The surface that this binder covers is the exposed edge of a β-sheet together with the ground on either side of it. The target is YafP, a putative N-acetyltransferase from Planctomycetota, and the stretch shown may be one domain of the protein. Structures and binding effects alike are computed here, not measured.

The target's sequence: MTLLLRKALPDEAEALWLLFYNTIHNVNRRDYSAEQTAAWAPAEMDPAAWRRRIAGMDPYVCLDSAAANGSSGQSPAIVGYAGMTATENAGYIDHFYVHHQWQGQGVGKLLYQQLEADAVRLQLSELTSDVSITARPFFESRGFQVVTPQQVERAGVILANFRMKKRLPADR

The 81-residue minibinder from which the series starts: GPEITVKKPFDDEDGEKWYKFEFTDDNGIDFVIYYQDDNDDDDDDDIDWDELMSDLEKVLKPVSSDELELMRKLFEEYKKQ

A model of the two together, with the target as the first chain:
């Protein structure tokens, strides 16, 4: 099995939308209602806004040779993506999504390792993220702690999440 | 210029051995490659180079055959060391 990590290409934004959409509707559905997931990842999206969101976080993609089209006809090889923006001294993990059929296979761990390596290289003192109920155990396993439970409104629907933070080593 | 770095192999939590390569192409684009041997290990040469190149072709197909050929040349050079 071969996994490859690289920065996303500009023309991959639509593929990332499909991954985002399918992960929310198949994985996050464990902790969120159908109404909540529809508000979070609606069937219609603004492509220009989505492309700006993806470009702004400049995400890593993880590709798996096993996801490449072998027998079934077609598949994108992208099985996960994660992006971070940096402010003065903190990295904000904006998106972190792993394909629903690749859950628990180390893709998230590799994506996170790359984001943390970037944060250390940029000399950031901490990482923050607004983390779903579903993703909270993963972020806790990476050393994040909840700072604030939150309720956010999207299209008239309330979704709970958590502001989480991890302090990075100062002597790196 | 283009270069490849081979990291020490490591074992995952299930005891499976992994190889890690870091590759930078002529345009300065960085790739990190993780390869897992799918069999019981052998005495030497734990990397099935044909399998690795076949896998890379699958994941790089939408990007460029130039990256694939550059990686092939760098791996051939690494094998000589």
């Amino acid at each position: 099995m071969t996994l490859l990590l690289r920065k996303a290409l500009p023309d991959e934004a639509e593929a990332l939308w499909l991954l985002f959409y399918n992960t929310i509707h198949n994985v996050n559905r464990r902790d969120y209602s159908a109404e909540q997931t529809a508000a979070w990842a609606p069937a219609e999206m603004d492509p220009a806004a989505w492309r700006r969101r993806i470009a702004g976080m400049d995400p890593y993609v993880c590709l798996d040779s096993a996801a490449a089209n072998g027998s079934s006809g077609q598949s994108p090889a992208i099985v996960g993506y994660a992006g971070m923006t940096a402010t003065e001294n903190a990295g904000y993990i904006d998106h972190f999504y792993v394909h629903h059929q690749w859950q628990g296979q180390g893709v998230g761990k590799l994506l996170y390792q790359q984001l943390e390596a970037d944060a250390v290289r940029l000399q950031l003192s901490e990482l923050t993220s607004d983390v779903s109920i579903t993703a909270r155990p993963f972020f806790e396993s990476r050393g994040f702690q909840v700072v604030t439970p939150q309720q956010v409104e999207r299209a008239g629907v309330i979704l709970a999440n958590f502001r989480m933070k991890k302090r990075l080593p100062a002597d790196r | 210029g283009p270069e490849i770095t081979v990291k020490k192999p490591f074992d995952d939590e299930d005891g499976e051995k992994w190889y890690k390569f870091e590759f930078t192409d002529d345009n300065g684009i960085d790739f990190v490659i993780y390869y897992q041997d799918d069999n019981d290990d052998d005495d030497d040469d734990d990397i099935d180079w044909d399998e690795l190149m076949s896998d890379l072709e699958k994941v790089l197909k939408p990007v460029s055959s130039d990256e694939l050929e550059l990686m092939r040349k760098l791996f051939e050079e690494y094998k000589k060391q």

The centre of the site is the target's first strand, M1 to R6, whose side chains are mostly greasy: M1, L3, L4 and L5, with polar T2 among them and charged R6 at the end. On one side lies a helix carrying K109, L110, Q113 and Q114; on the other lie L63, D64 and S65, with the loop residues L9, A68 and P76 nearby. The starting binder lays its fourth strand along the target's first, and the backbones of its V32, Y34 and Q36 hydrogen-bond with L5, L3 and M1 of the target. Between these, the side chains of F31 and I33 press on the target's L4, while Y34 covers L5 and L110. The binder's first helix adds V59 and L60 against L4, and D55 beside T2 and S65.

The first round makes four substitutions: F31R, V32T, Y34R and K58E. In the starting design F31 lies against the target's L4 and R6, V32 contributes its backbone bond to L5, Y34 covers L5 and L110, and helix residue K58 just grazes S65 and A68. Predicted binding is sharply reduced, and the starting design remains the running best. The model no longer places the binder reliably, so no new contacts can be read. A likely reason is that arginine's charge is poorly suited to the leucines that F31 and Y34 cover, though the four changes cannot be separated.

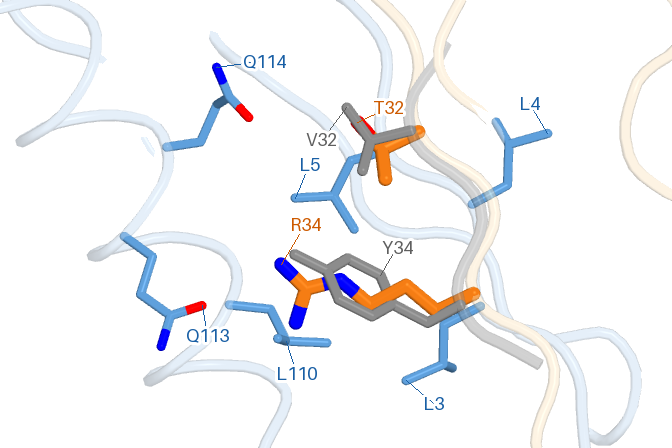
Y34R and V32T laid onto the earlier design's pose, near the target's L3, L4, L5, L110, Q113 and Q114, with the old side chains in gray, the new in orange and the target in blue. In every panel, a dashed line is a polar contact in that particular model; the description keeps to bonds found in a majority of the models.

The second round combines I29E, V32I, D55H and V59I. I29 sits on the fourth strand without a steady contact, and V32 bonds to L5 through its backbone. D55 hydrogen-bonds to the target's T2 and rests on T2 and S65, while V59 is packed among L4, L63, D64 and S65. The modelled interaction gets stronger, and all four substitutions are carried forward in a new running best. E29 still touches nothing steadily, H55 keeps the contacts of D55, and I59 keeps those of V59. I32 retains the backbone bond and now also lies against L5, perhaps because isoleucine is larger than valine and equally apolar. How much each change contributes remains open.

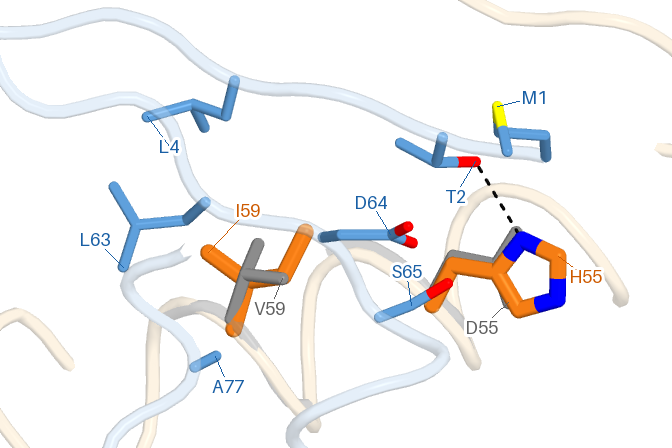
V59I and D55H beside the target's M1, T2, L4, L63, D64, S65 and A77.

In the third round the substitutions are E13D and Y34H. E13, in a binder loop, forms a salt bridge with the target's K109; Y34 joins its backbone to L3 and spreads its ring over L5 and L110. Predicted binding is reduced, so neither change is kept. D13 still pairs with K109, and H34 holds the backbone bond and the contact with L110 but loses L5. Histidine's smaller, more polar ring probably covers the leucines less well, although the shorter acid at position 13 may share the blame.

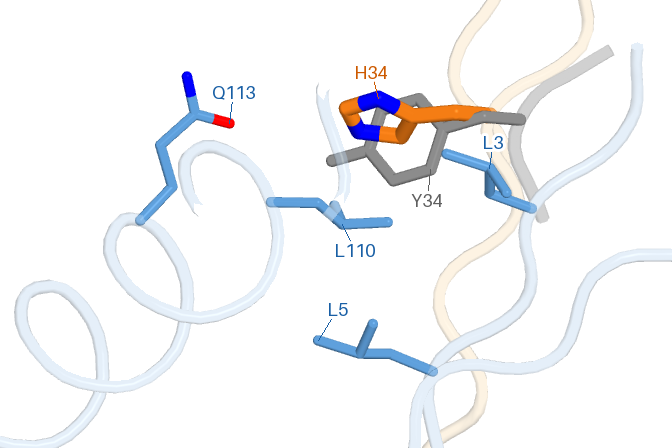
Y34H near the target's L3, L5, L110 and Q113.

The fourth round tries Q36E and K58R. Q36, near the end of the fourth strand, bonds to M1 through its backbone, and K58 lightly touches S65, A68 and N69. The modelled interaction gets weaker, and the running best stands. Yet E36 keeps the backbone bond and adds side-chain contact with M1, while R58 settles against N69. The contacts therefore do not explain the loss.

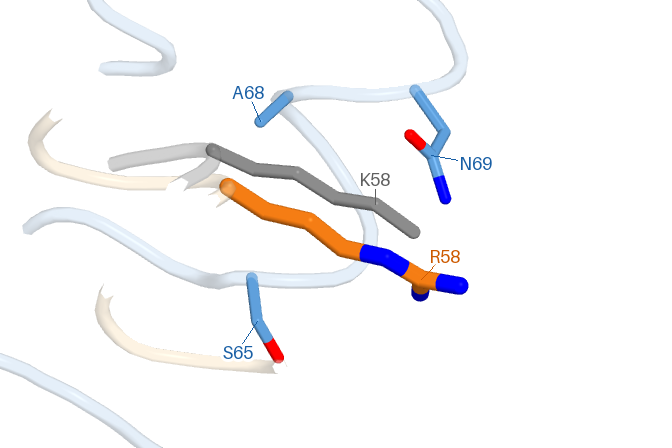
K58R beside the target's S65, A68 and N69.

Round five changes four residues at once: Q36K, D37Q, M53I and S64G. Apart from the backbone bond of Q36 to M1, the running best has little at these positions: D37 and M53 make no steady contact, and S64 only skims the target's R6. Predicted binding is essentially unchanged, and the substitutions are not carried forward. K36 keeps the backbone bond, G64 loses the slight touch on R6, and I59 gains contact with T2. The flat result fits positions whose side chains do little at the interface.

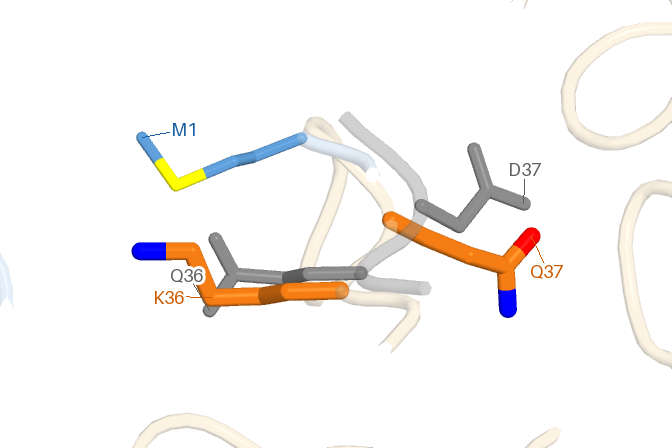
Q36K and D37Q near the target's M1.

The sixth round pairs E13Y with I33L. E13 holds its salt bridge to K109, and I33 points from the fourth strand onto L4, in the middle of the target's greasy strand. Predicted binding falls a long way, and the running best is retained. Y13 rests on G106 instead, while L33 still reaches L4 and adds T2. Since the contacts at position 33 are not lost, the missing charge pair at K109 is the more visible defect; tyrosine, being neutral, cannot replace it. The pairing of the two changes leaves that as an inference.

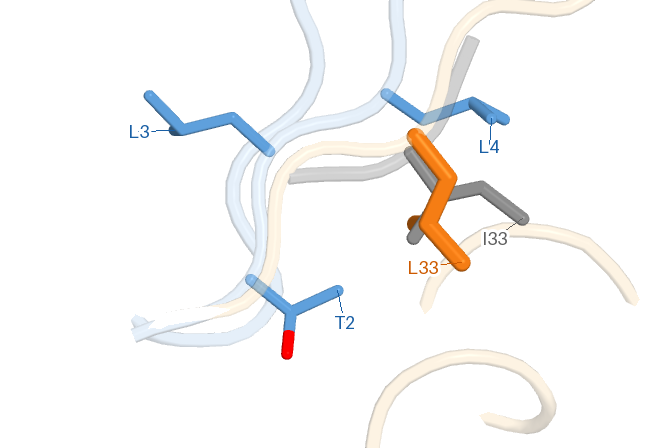
I33L against the target's T2, L3 and L4.

Round seven introduces Y35Q and L56H. Y35 brushes M1 and T2 from the fourth strand, and L56, on the first helix, makes light contact with T2 and L4. The modelled interaction becomes much weaker, and both substitutions are dropped. The binder's placement is too uncertain to show what Q35 or H56 touches. Such light contacts in the running best do not account for so large a loss.

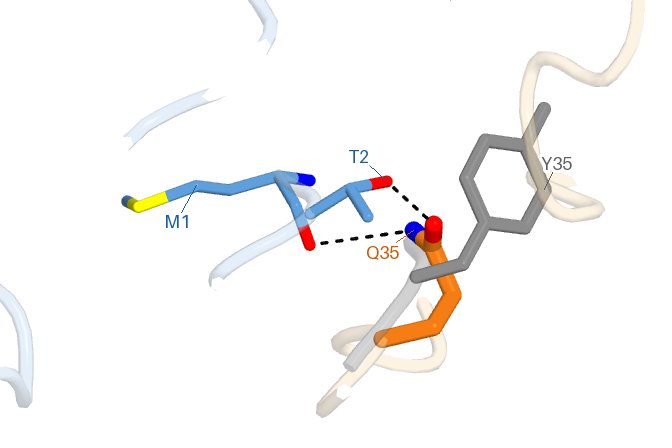
Y35Q near the target's M1 and T2.

The eighth round brings D30N, I33Q, K58F and L60I. D30 and K58 are peripheral, the first grazing L5 and R6 and the second S65, A68 and N69, whereas I33 and L60 both lie on the target's L4. Predicted binding drops steeply, and nothing is carried forward. Again no dependable placement emerges. Glutamine at position 33 would set a polar amide against a leucine, a plausible cause, but three other changes accompany it.

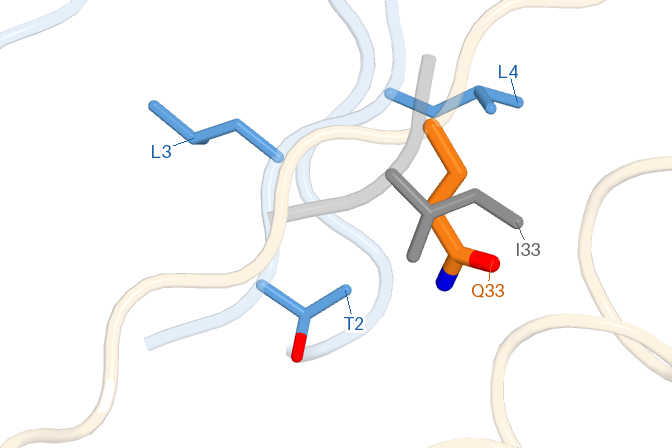
I33Q facing the target's T2, L3 and L4.

In round nine, E13D returns, this time with L60S. The running best has E13 paired with K109 and L60 resting on L4. Predicted binding is reduced, and the running best does not change. D13 now forms its salt bridge with the target's R142 rather than K109, and S60 has no steady contact. Serine is probably too small and too polar to replace leucine beside L4, though the shifted charge pair may also matter.

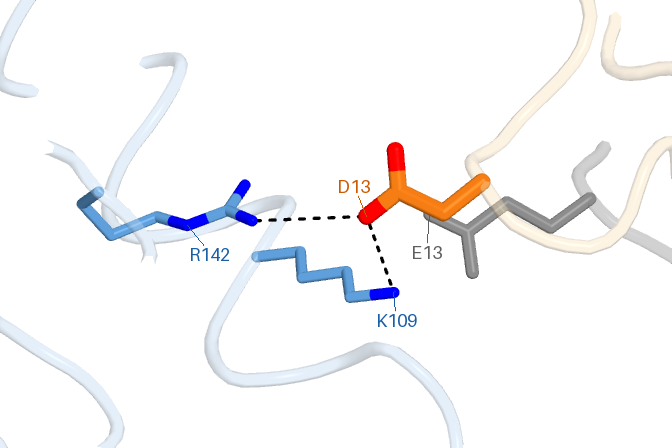
E13D with the target's K109 and R142.

The tenth round joins I33A to I59Y. I33 covers L4, and I59 sits among L4, L63, D64 and S65. The modelled interaction gets weaker, and neither substitution is kept. A33 only lightly meets L3 and L4, while Y59 holds L4, gains P76 and leaves L63, D64 and S65. Elsewhere D12 and D14 form salt bridges with K109 and F10 reaches Q113, but W18 loses M1, I32 loses its side-chain contact with L5, and L60 loses L4. Alanine is likely too small to fill the space over L4, and the new charge pairs do not make up for the apolar contact given up.

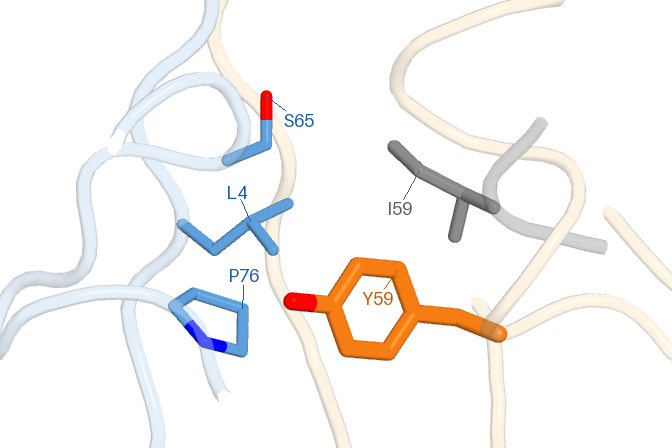
I59Y near the target's L4, S65 and P76, with the old binder laid onto the new pose.

Round eleven substitutes Q36L and H55R. Q36 supplies its backbone bond to M1; H55 hydrogen-bonds to T2 and lies on T2 and S65. Predicted binding is reduced, leaving the running best in place. R55 repeats every contact of H55, and L36 keeps the backbone bond while adding side-chain contact with M1. Nothing in these contacts explains the result.

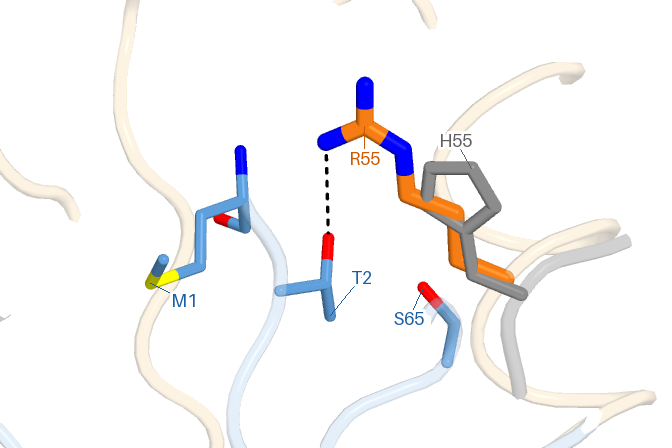
H55R beside the target's M1, T2 and S65.

The twelfth round alters the fourth strand at four points: F31W, I32N, Y34M and Q36M. F31 covers L4 and R6, I32 bonds to L5 and lies on it, Y34 bonds to L3 and covers L5 and L110, and Q36 bonds to M1. Predicted binding is greatly reduced, and all four are set aside. The model gives no trustworthy position for the new side chains. Asparagine in place of isoleucine puts a polar group over L5, which may contribute, but the set cannot be untangled.

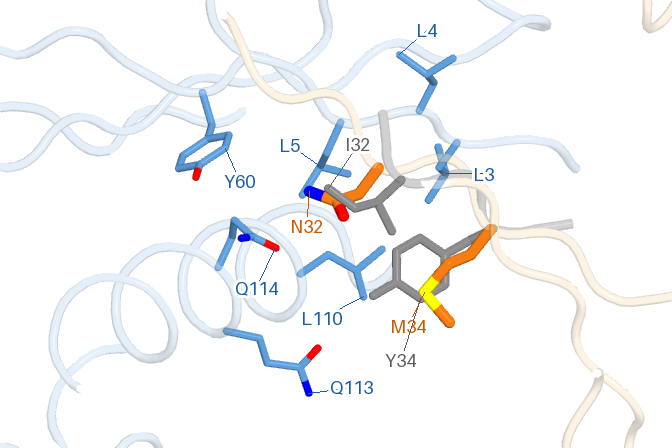
Y34M and I32N laid onto the earlier design's pose, near the target's L3, L4, L5, Y60, L110, Q113 and Q114.

Round thirteen makes the substitutions Y35T and V63E. Y35 has its slight touch on M1 and T2, and V63, in the loop after the first helix, rests on the target's L9. The modelled interaction gets weaker, and the running best holds. T35 gains a hydrogen bond to T2, but E63 leaves L9 and only grazes G73. A charged glutamate is a poor substitute for valine beside a leucine, which probably outweighs the new bond.

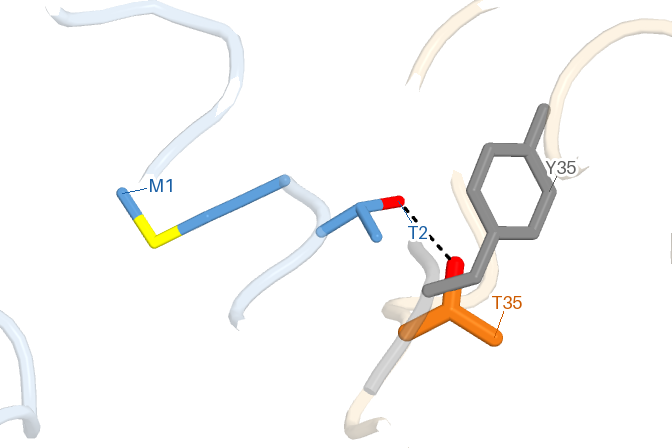
Y35T near the target's M1 and T2.

The fourteenth round returns to position 35 with Y35H, together with S54D. Y35 is still only a light neighbour of M1 and T2, and S54, on the first helix, has no steady contact. Predicted binding is improved, and both substitutions enter a new running best. H35 hydrogen-bonds to T2, D54 remains without a steady contact, I59 adds T2 and V63 adds P76. A polar histidine suits the polar threonine, though T35 made a bond there too, so the bond alone may not be what counts.

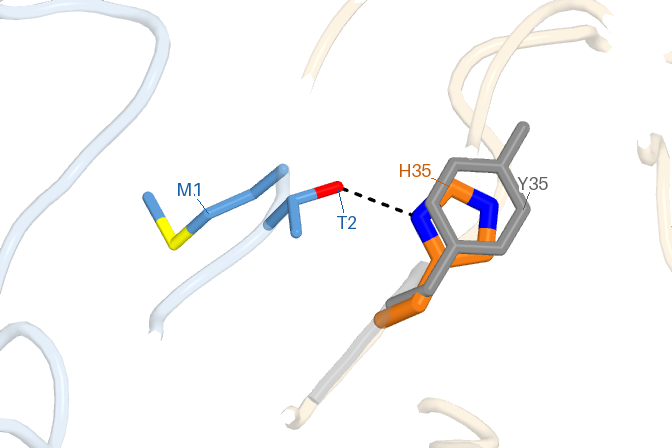
Y35H with the target's M1 and T2.

The fifteenth round applies D38E, K58R, M71I and Q81R. The side chain of D38 hydrogen-bonds to the backbone of M1; K58 skims S65 and A68, M71 slightly touches L4, and Q81 is clear of the target. Predicted binding is reduced, and none of the four is carried forward. E38 loses the bond to M1, R58 touches only what K58 did, and I71 and R81 have no steady contact. H55 gains a bond to S65, while V63 loses L9. The lost bond at position 38 is the likeliest cause: glutamate has the same charge as aspartate but a different length.

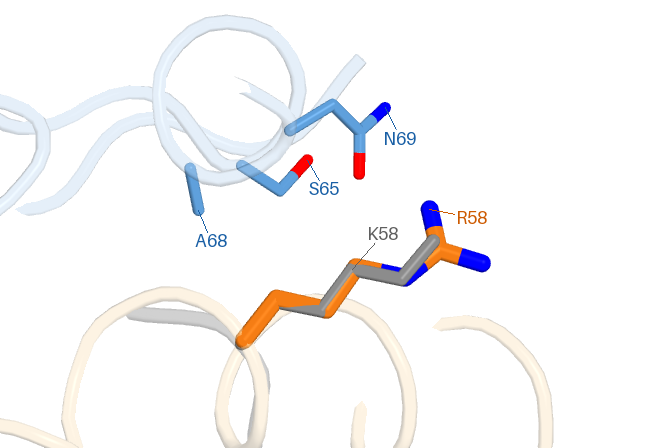
K58R near the target's S65, A68 and N69.

The overall best is therefore the design from round fourteen, which differs from the start by I29E, V32I, S54D, Y35H, D55H and V59I, and whose predicted binding is better than the start's.

Its sequence: GPEITVKKPFDDEDGEKWYKFEFTDDNGEDFIIYHQDDNDDDDDDDIDWDELMDHLEKILKPVSSDELELMRKLFEEYKKQ

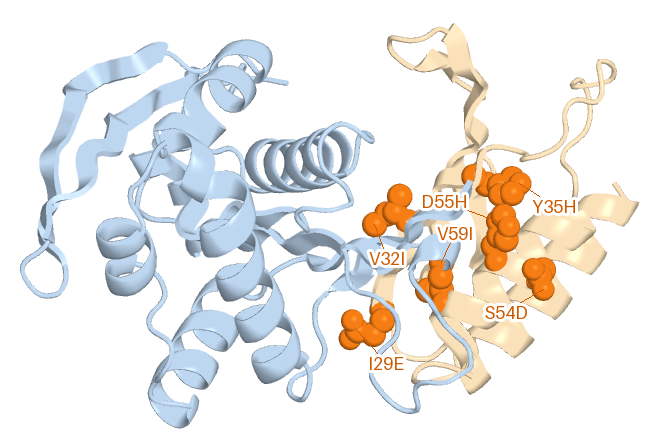
The whole final complex, with the target in pale blue, the binder in pale orange and the side chains that differ from the start as orange spheres.

What this target wants, as far as the predictions show, is a binder strand paired with its first strand and apolar side chains over its leucines. They favor phenylalanine at 31, isoleucine at 32 and 33, and tyrosine at 34; every departure from the running best at 31, 33 and 34 belongs to a losing set, as do threonine and asparagine at 32. On the helix they favor isoleucine at 59 and leucine at 60, with valine at 63 in the loop beyond. Polar or charged groups facing L4, L5 or L9 are best avoided, as is alanine at 33.

Around this core, the predictions favor specific polar partners: glutamate at 13 for K109, histidine at 35 and 55 beside T2, and aspartate at 38 for the backbone of M1. Aspartate at 13 appears only in weaker sets, even where it keeps the salt bridge. Position 36 contributes mainly through its backbone, and lysine there is tolerated, while glutamate, leucine and methionine occur only in losing combinations. No replacement for lysine at 58 has helped, for reasons the contacts leave unclear. Because the substitutions were always made in groups, each of these preferences is a lead to be tested singly, not a settled rule.